User: What surface does this nanobody cover on its target, a cupin type-2 domain-containing protein from Bradyrhizobium?

Target: MKWCLGVLIAGVLISAASAQDSPFRKELKRADLSGTNMEVITSINEIKPGDSSALHVHHGEESFYVVSGGTIELPDGKQVPFPTGTTGINRRDVPHGAFKVVGDKPIVYLSTHIVDKGVPLYDTPK

Starting nanobody: QVQLVESGGGLVQVGGSLRLSCVVSGSSFGISEIGWYRQAPGKRREMVADINFLGYAAYAGSVKGRFTISRDNAKKTSYLQMNNVKPEDTGVYYCRLSDFGDYWGQGTQVTVSS

This is the structural model for those sequences.
Amino acid sequence: MKWCLGVLIAGVLISAASAQDSPFRKELKRADLSGTNMEVITSINEIKPGDSSALHVHHGEESFYVVSGGTIELPDGKQVPFPTGTTGINRRDVPHGAFKVVGDKPIVYLSTHIVDKGVPLYDTPK
Amino acid sequence: QVQLVESGGGLVQVGGSLRLSCVVSGSSFGISEIGWYRQAPGKRREMVADINFLGYAAYAGSVKGRFTISRDNAKKTSYLQMNNVKPEDTGVYYCRLSDFGDYWGQGTQVTVSS
């Protein structure tokens, strides 16, 4: 009995899907950034245990504040705390995300994006 | 207690190279962002480079292509490799760690001589 498994093409499915938005993000406010071609978007994000943030970029800066922390698993399998009060700035076109929420409660964070108008908020790293 | 100690500053000739190090002690690890900032005499402190916990870096336009930031998570250390330095690179270079808190080192002087 011979197995012919010559049709497996690995790794294509993720690259085919555009990272146009996050299923975990709820937009709260949006406005033009005065005097520019950019916009300001404030959102609340909720990622439940077992769900993952994909690796992505934004075409502008993202400021975030963790409203309700928890534990995340990094791509190397290491689990680390992601505490309430954690803040940061994800810079224009710098890849970020790529973590899984673990433990017993969602991670909730407030984000404000200052990004170029007319392009998708989420994009795939080059 | 989190502490940041920069080293490797000094005098360097225009076009030369210098490597700065920042050793972090204390409980910060995992999700930290590590950055390098500089302040020239009479100027505001400005971002030079930073690197996230995944190892992705960003650079100020004035240093892109000349400087390289890196991190060694096992040693809790960040490096700033400064190549092809210019007189405008003169200043005090500060290491910054951002995670739950926001922490700064004492700074290390870099002087670019012509």
């Amino acid at each position: 009995m011979k197995w012919c498994l010559g049709v497996l093409i690995a790794g294509v499915l993720i690259s085919a899907a555009s990272a146009q938005d996050s299923p975990f993000r709820k937009e709260l406010k949006r406005a033009d950034l005065s005097g520019t071609n950019m916009e300001v978007i404030t959102s609340i994000n909720e990622i439940k245990p077992g769900d993952s943030s994909a690796l992505h970029v934004h075409h502008g800066e993202e400021s975030f504040y963790v409203v309700s922390g928890g534990t995340i698993e990094l791509p190397d399998g290491k689990q680390v705390p992601f505490p309430t009060g954690t803040t940061g700035i994800n810079r224009r076109d710098v890849p970020h995300g790529a973590f899984k929420v673990v433990g017993d409660k969602p991670i909730v964070y407030l984000s404000t994006h200052i990004v170029d108008k007319g392009v998708p908020l989420y994009d795939t790293p080059k | 207690q989190v502490q940041l100690v920069e080293s490797g500053g000094g005098l360097v000739q225009v076009g030369g190279s210098l490597r700065l190090s920042c050793v972090v002690s204390g409980s910060s690890f995992g999700i930290s962002e590590i950055g390098w900032y500089r302040q020239a005499p009479g100027k505001r402190r400005e971002m030079v480079a930073d690197i996230n916990f995944l190892g992705y870096a960003a650079y100020a336009g004035s240093v892109k292509g000349r400087f390289t930031i890196s991190r060694d998570n096992a040693k809790k250390t960040s490096y700033l490799q400064m190549n092809n330095v210019k007189p405008e690179d003169t200043g005090v270079y500060y290491c910054r760690l951002s995670d739950f808190g926001d922490y700064w080192g004492q700074g290390t002087q870099v002087t670019v001589s012509s």

Advisor: It covers strands bearing the target's L74, F82 and T87, and loops bearing P83, R91 and P95. Numbering is sequential along each chain, with no antibody scheme. All structures and binding effects here are computed, not measured. Each step alters the template, meaning the best design so far.

User: The binder's Y56, in CDR2, rests on the target's P95. Any binding benefit from Y56W?

Advisor: None; it's predicted to be a large liability. No reliable binding pose emerges. Aromatic rings often sit well against proline, but tryptophan may be too bulky here.

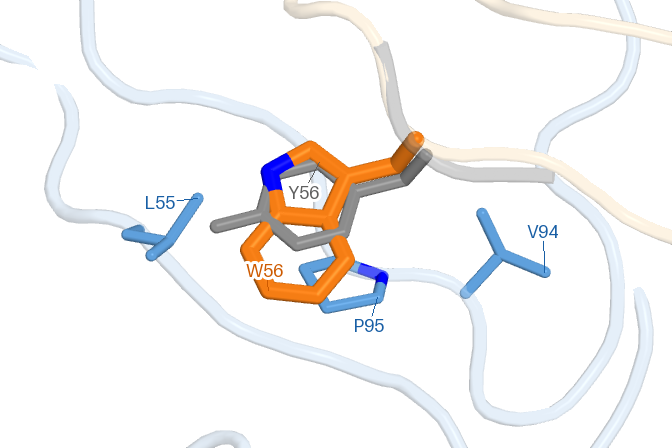
Y56W near the target's L55, V94 and P95, with the old side chain gray, the new one orange and target residues blue. Throughout, dashed lines are the polar contacts of just the one model drawn; the description keeps to bonds found in a majority of the models.

User: The binder's L54, also in CDR2, touches the target's P75, H96 and A98. Imagine a version differing only by L54F. How would its affinity compare?

Advisor: Predicted affinity is lower. The ring lies along the target's H96, G97, A98 and F99 but leaves P75. It may be too large and rigid to settle where leucine does.

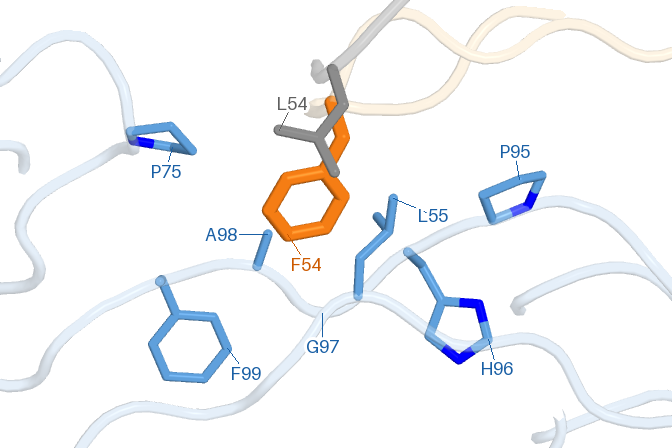
L54F beside the target's P75 and H96 through F99.

User: Assume that leucine changes through L54I instead. Is binding predicted to drop?

Advisor: No, it's predicted to stay level. Isoleucine keeps the target's P75 and H96 but loses A98, and the binder's A58 leaves the target's R91. A similarly sized hydrocarbon seems adequate. The template stays.

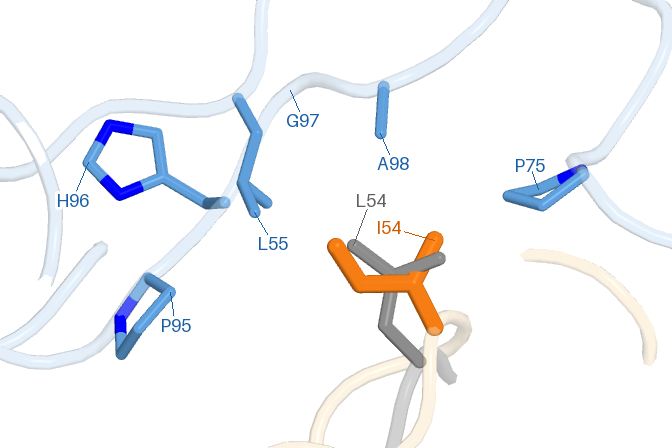
L54I beside the target's P75, H96 and A98.

User: The binder's N52 hydrogen-bonds to the target's P95 backbone, while Y56 touches that proline and A58 touches the target's R91. Is N52E+Y56L+A58Y worth synthesizing for tighter binding?

Advisor: No, it's predicted to bind far worse, with no dependable pose. Glutamate cannot normally donate a hydrogen bond, leucine lacks the ring, and tyrosine adds bulk, but their effects can't be separated.

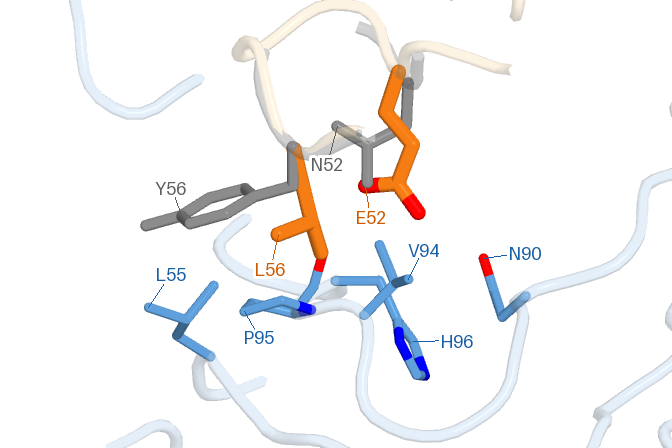
N52E+Y56L overlaid on the template's pose, near the target's V94, P95 and H96.

User: Back to the binder's tyrosine against the target's P95: is Y56K an upgrade?

Advisor: No, it's a steep predicted downgrade, without a convincing pose. A flexible, charged chain probably cannot replace a flat ring against proline.

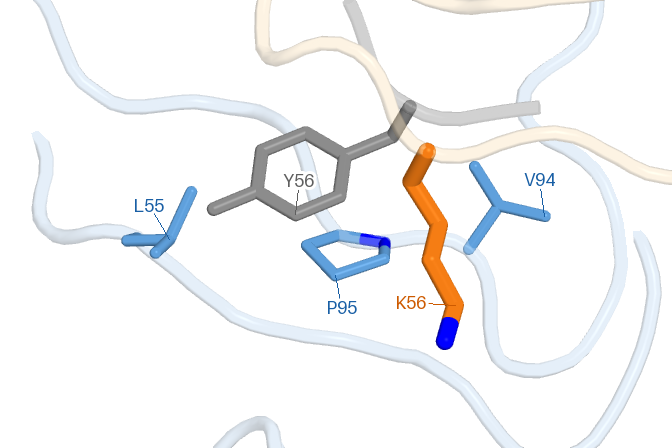
Y56K near the target's L55, V94 and P95.

User: The binder's F100, in CDR3, lies against the target's T84 and G85. Would F100Q be preferred for engaging the target?

Advisor: Yes, it's predicted to bind better and becomes the template. Glutamine keeps the target's G85, reaches P83 and hydrogen-bonds to the T84 backbone. This turn probably suits an amide because it offers polar backbone groups that a phenyl ring cannot satisfy.

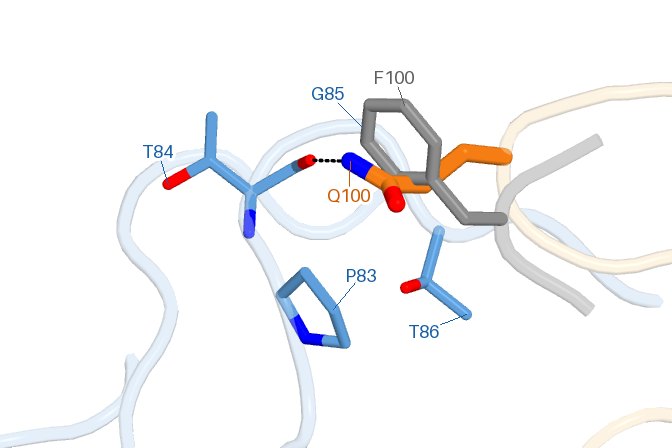
F100Q beside the target's P83, T84 and G85.

User: In the binder's CDR1, S28 has no stable contact and E33 grazes the target's I89. The binder's L54 now touches the target's P75 and H96. Any benefit from S28N+E33I+L54N?

Advisor: Yes, a predicted benefit, and all three carry forward. N28 hydrogen-bonds to the target's P81 backbone, while I33 only brushes G88 and I89. N54 meets the target's L55 and A98 and hydrogen-bonds to the G97 and A98 backbone. The binder's F53 also gains the target's F99. The new hydrogen bonds plausibly help, though no change earns the credit alone.

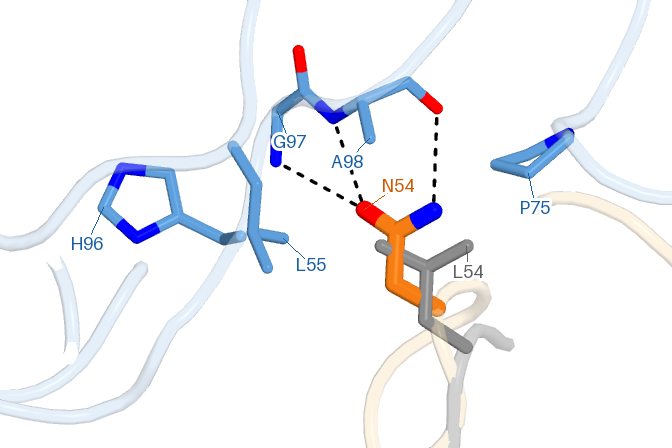
L54N near the target's L55, G97 and A98.

User: The binder's D99, in CDR3, pairs backbone to backbone with the target's T87 and makes another backbone-mediated hydrogen bond to it. How would affinity compare with only D99E?

Advisor: Predicted affinity is roughly unchanged, so the template stays. The backbone pairing survives, the other bond goes, and the binder's Q100 leaves the target's P83. The main chain may matter more here than the acid's length.

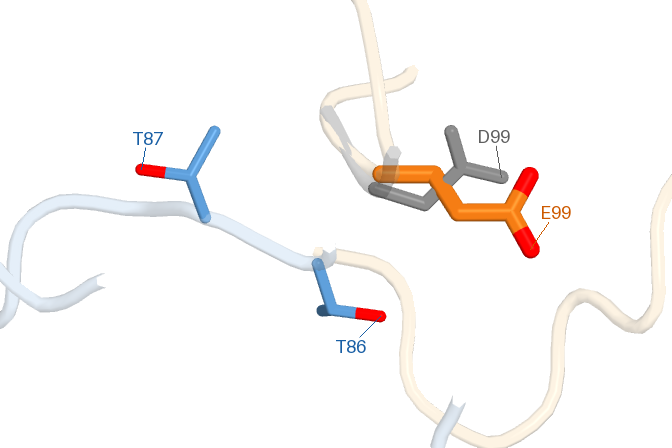
D99E beside the target's T86 and T87.

User: Assume N52K replaces the binder's asparagine that bonds to the target's P95 backbone. Is binding predicted to drop?

Advisor: Yes, sharply, and no trustworthy pose remains. Lysine can donate hydrogen bonds, but it is probably too long for this one and may bring positive charge near the target's R91.

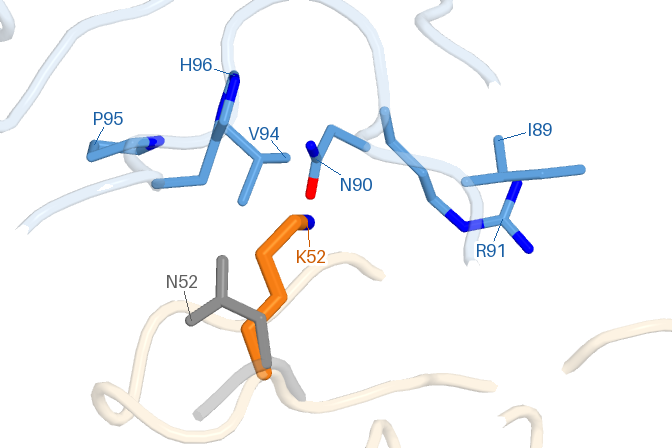
N52K overlaid on the template's pose, near the target's R91, V94 and P95.

User: The binder's I33 skims the target's G88 and I89, F53 contacts L74 and F99, and D99 bonds to T87. Is I33V+F53M+D99G worth synthesizing?

Advisor: Likely yes: predicted binding improves, making this the template. V33 has no lasting contact. M53 keeps the target's L74 and F99 and adds I72. G99 retains only the backbone pairing with the target's T87, and the binder's Q100 loses the target's G85. Flexible methionine may fit the hydrophobic patch better, but its contribution isn't isolated.

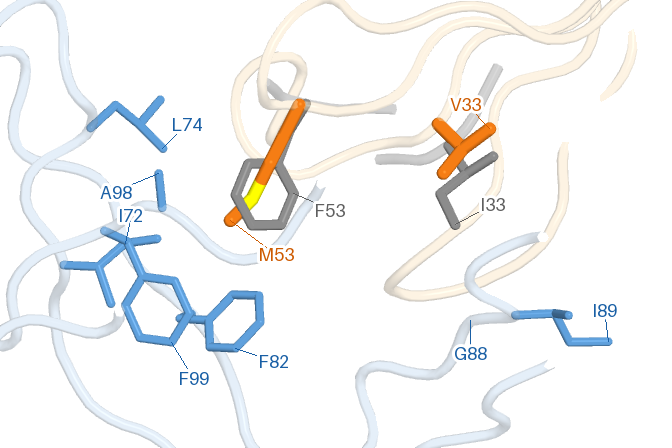
F53M+I33V near the target's I72, L74, I89 and F99.

User: The binder's Y56 now touches the target's L55 as well as P95. Is Y56V an upgrade?

Advisor: No, it's a predicted downgrade. Valine keeps the target's P95 and picks up V94 but loses L55. It seems too short to span the surface that tyrosine covers.

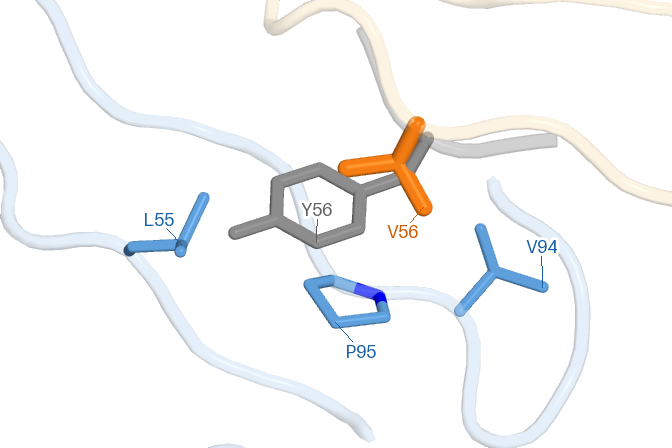
Y56V beside the target's L55, V94 and P95.

User: The binder's N54 bonds to the target's G97 and A98 backbone, Y56 spans L55 and P95, and G99 pairs with T87. Would N54Q+Y56M+G99D be preferred?

Advisor: No, the template is predicted to bind far better. Q54 loses both hydrogen bonds and touches only the target's H96, while M56 keeps only P95. D99 regains the extra bond to the target's T87, and Q100 regains G85. The CDR2 losses plausibly outweigh these gains, though the changes aren't separated.

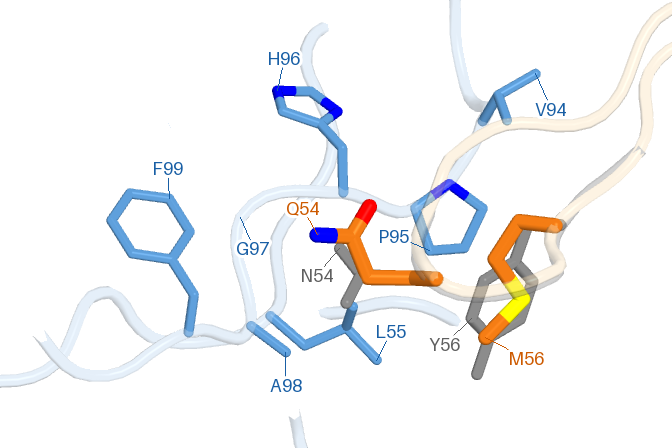
N54Q+Y56M near the target's L55 and P95 through A98.

User: The binder's N54 also nestles against the target's L55 and A98. Any benefit from N54F alone?

Advisor: None; it's a predicted liability. The ring touches the target's H96, G97 and A98 without asparagine's hydrogen bonds. The binder's N28 also loses its bond to the target's P81, and M53 leaves I72 and F99. Bulk here may shift the whole nanobody.

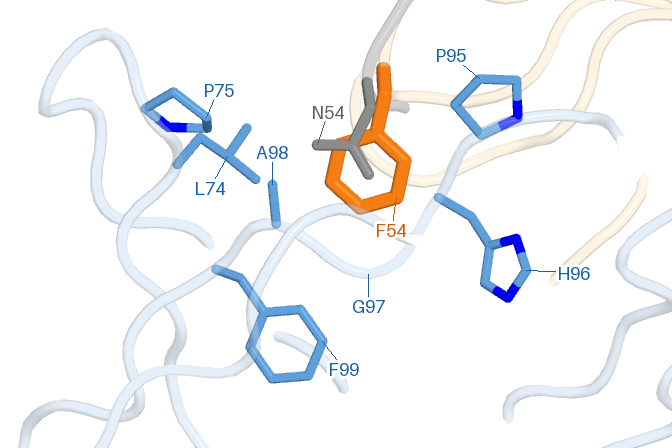
N54F beside the target's H96, G97 and A98.

User: The binder's N28 bonds to the target's P81 backbone, G30 grazes L74, and G99 pairs with T87. How would affinity compare with N28T+G30A+G99S?

Advisor: It's predicted to be comparable, so the template stays. T28 loses the bond and merely skims the target's P81 and P83, while A30 meets V80. S99 keeps the pairing and adds a bond to the target's T87, and Q100 regains G85. Gains and losses may cancel.

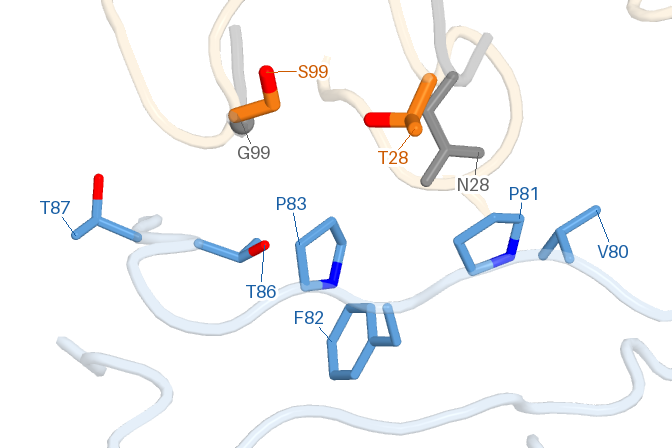
G99S+N28T near the target's P81, P83 and T87.

User: The binder's I31, in CDR1, sits against the target's F82. Assume I31K were introduced. Is binding predicted to drop?

Advisor: Yes, steeply, with no credible pose. Lysine would probably bury a charge among the target's hydrophobic I72, V80 and F82.

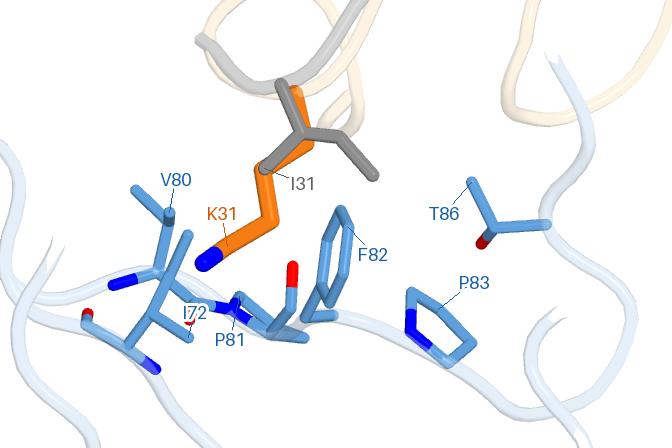
I31K overlaid on the template's pose, near the target's I72, V80 and F82.

User: With the binder's I31 on the target's F82, N52 bonded to P95 and G99 paired with T87, is I31V+N52S+G99Y worth synthesizing?

Advisor: No, predicted binding is much worse. V31 touches the target's I72 and F82, and S52 keeps the P95 bond, but Y99 trades the T87 pairing for contact with P83. The binder's M53 leaves the target's I72 and L74, Q100 swaps P83 for G85, and N28 settles against P81. The binder's R96 also nears the target's like-charged R91. Lost pairing and repulsion could both contribute, but no single change can be blamed.

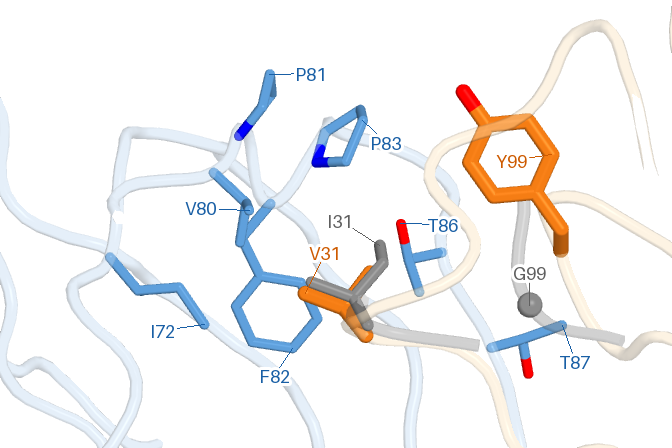
I31V+G99Y near the target's I72, F82, P83 and T87.

User: The binder's M53 contacts the target's I72, L74 and F99, while N52 and G99 bond to the P95 and T87 backbone. Is N52R+M53W+G99Y an upgrade?

Advisor: No, it's a large predicted downgrade, and no reliable pose is found. All three side chains grow, so crowding is plausible, though its source is unclear.

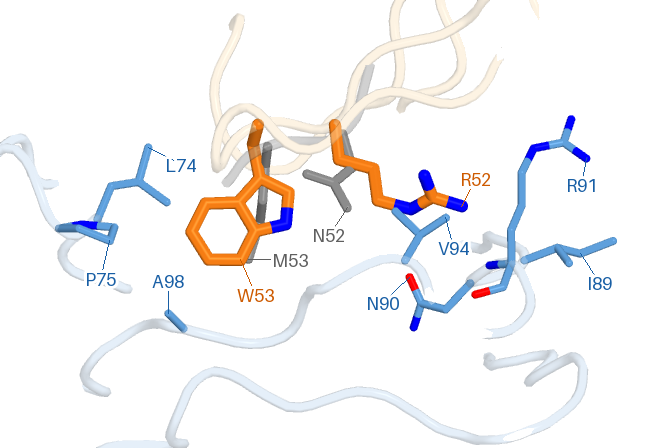
M53W+N52R overlaid on the template's pose, near the target's L74, R91 and A98.

User: The binder's D50, in CDR2, lies against the target's R91 and forms a salt bridge with it. Would D50A be preferred?

Advisor: No, the template is predicted to bind much better. Alanine touches only the target's V94. Removing the acid probably leaves the target's arginine at the interface without a charge partner.

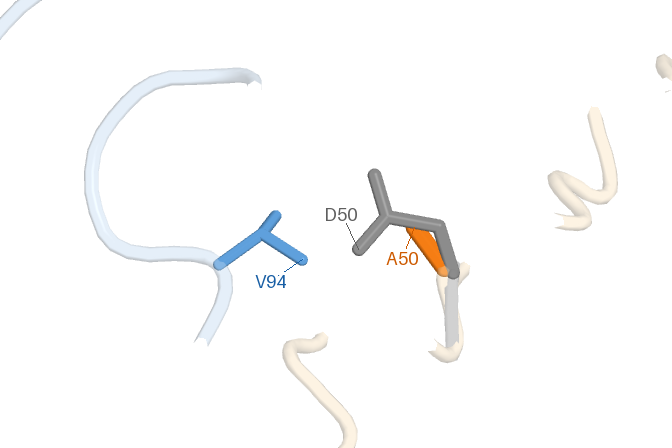
D50A near the target's V94, with the template overlaid on the variant's pose.

User: Which design comes out best overall?

Advisor: The one carrying S28N+E33V+F53M+L54N+D99G+F100Q. It's predicted to bind far better than the starting nanobody, with a confidently modelled interface.

Its sequence: QVQLVESGGGLVQVGGSLRLSCVVSGSNFGISVIGWYRQAPGKRREMVADINMNGYAAYAGSVKGRFTISRDNAKKTSYLQMNNVKPEDTGVYYCRLSGQGDYWGQGTQVTVSS

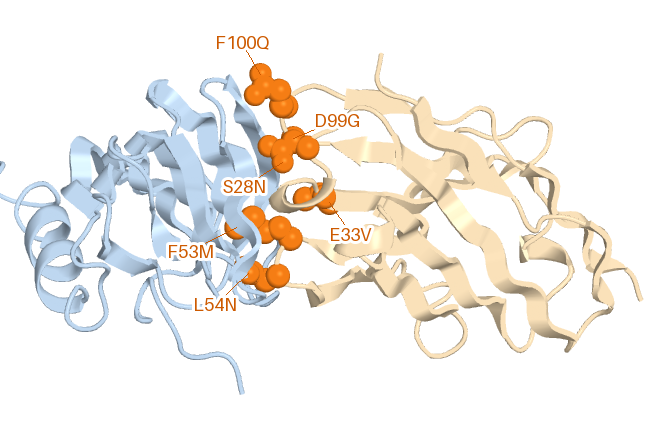
The final complex, with the target pale blue, the binder pale orange and side chains differing from the start as orange spheres.

User: What does this target want from a binder?

Advisor: The predictions favor an acid at binder position 50 facing the target's R91, a hydrophobic residue at 31 against F82, and tyrosine at 56 across L55 and P95. They favor compact amides aimed at the target's backbone: asparagine at 52 for P95 and at 54 for G97 and A98. Glutamine beats phenylalanine at binder position 100, beside the target's P83 turn.

Methionine at binder position 53, against the target's I72, L74 and F99, and asparagine at 28, bonding to P81, also appear favorable, but only as parts of combined changes. Binder position 99 seems to accept small or acidic residues that preserve backbone pairing with the target's T87.

The predictions argue against removing the binder's acid at 50, putting lysine at 31, 52 or 56, placing phenylalanine at 54, or swapping the tyrosine at 56 for tryptophan or valine. Tyrosine at 99 is suspect too, though it appears only alongside other changes.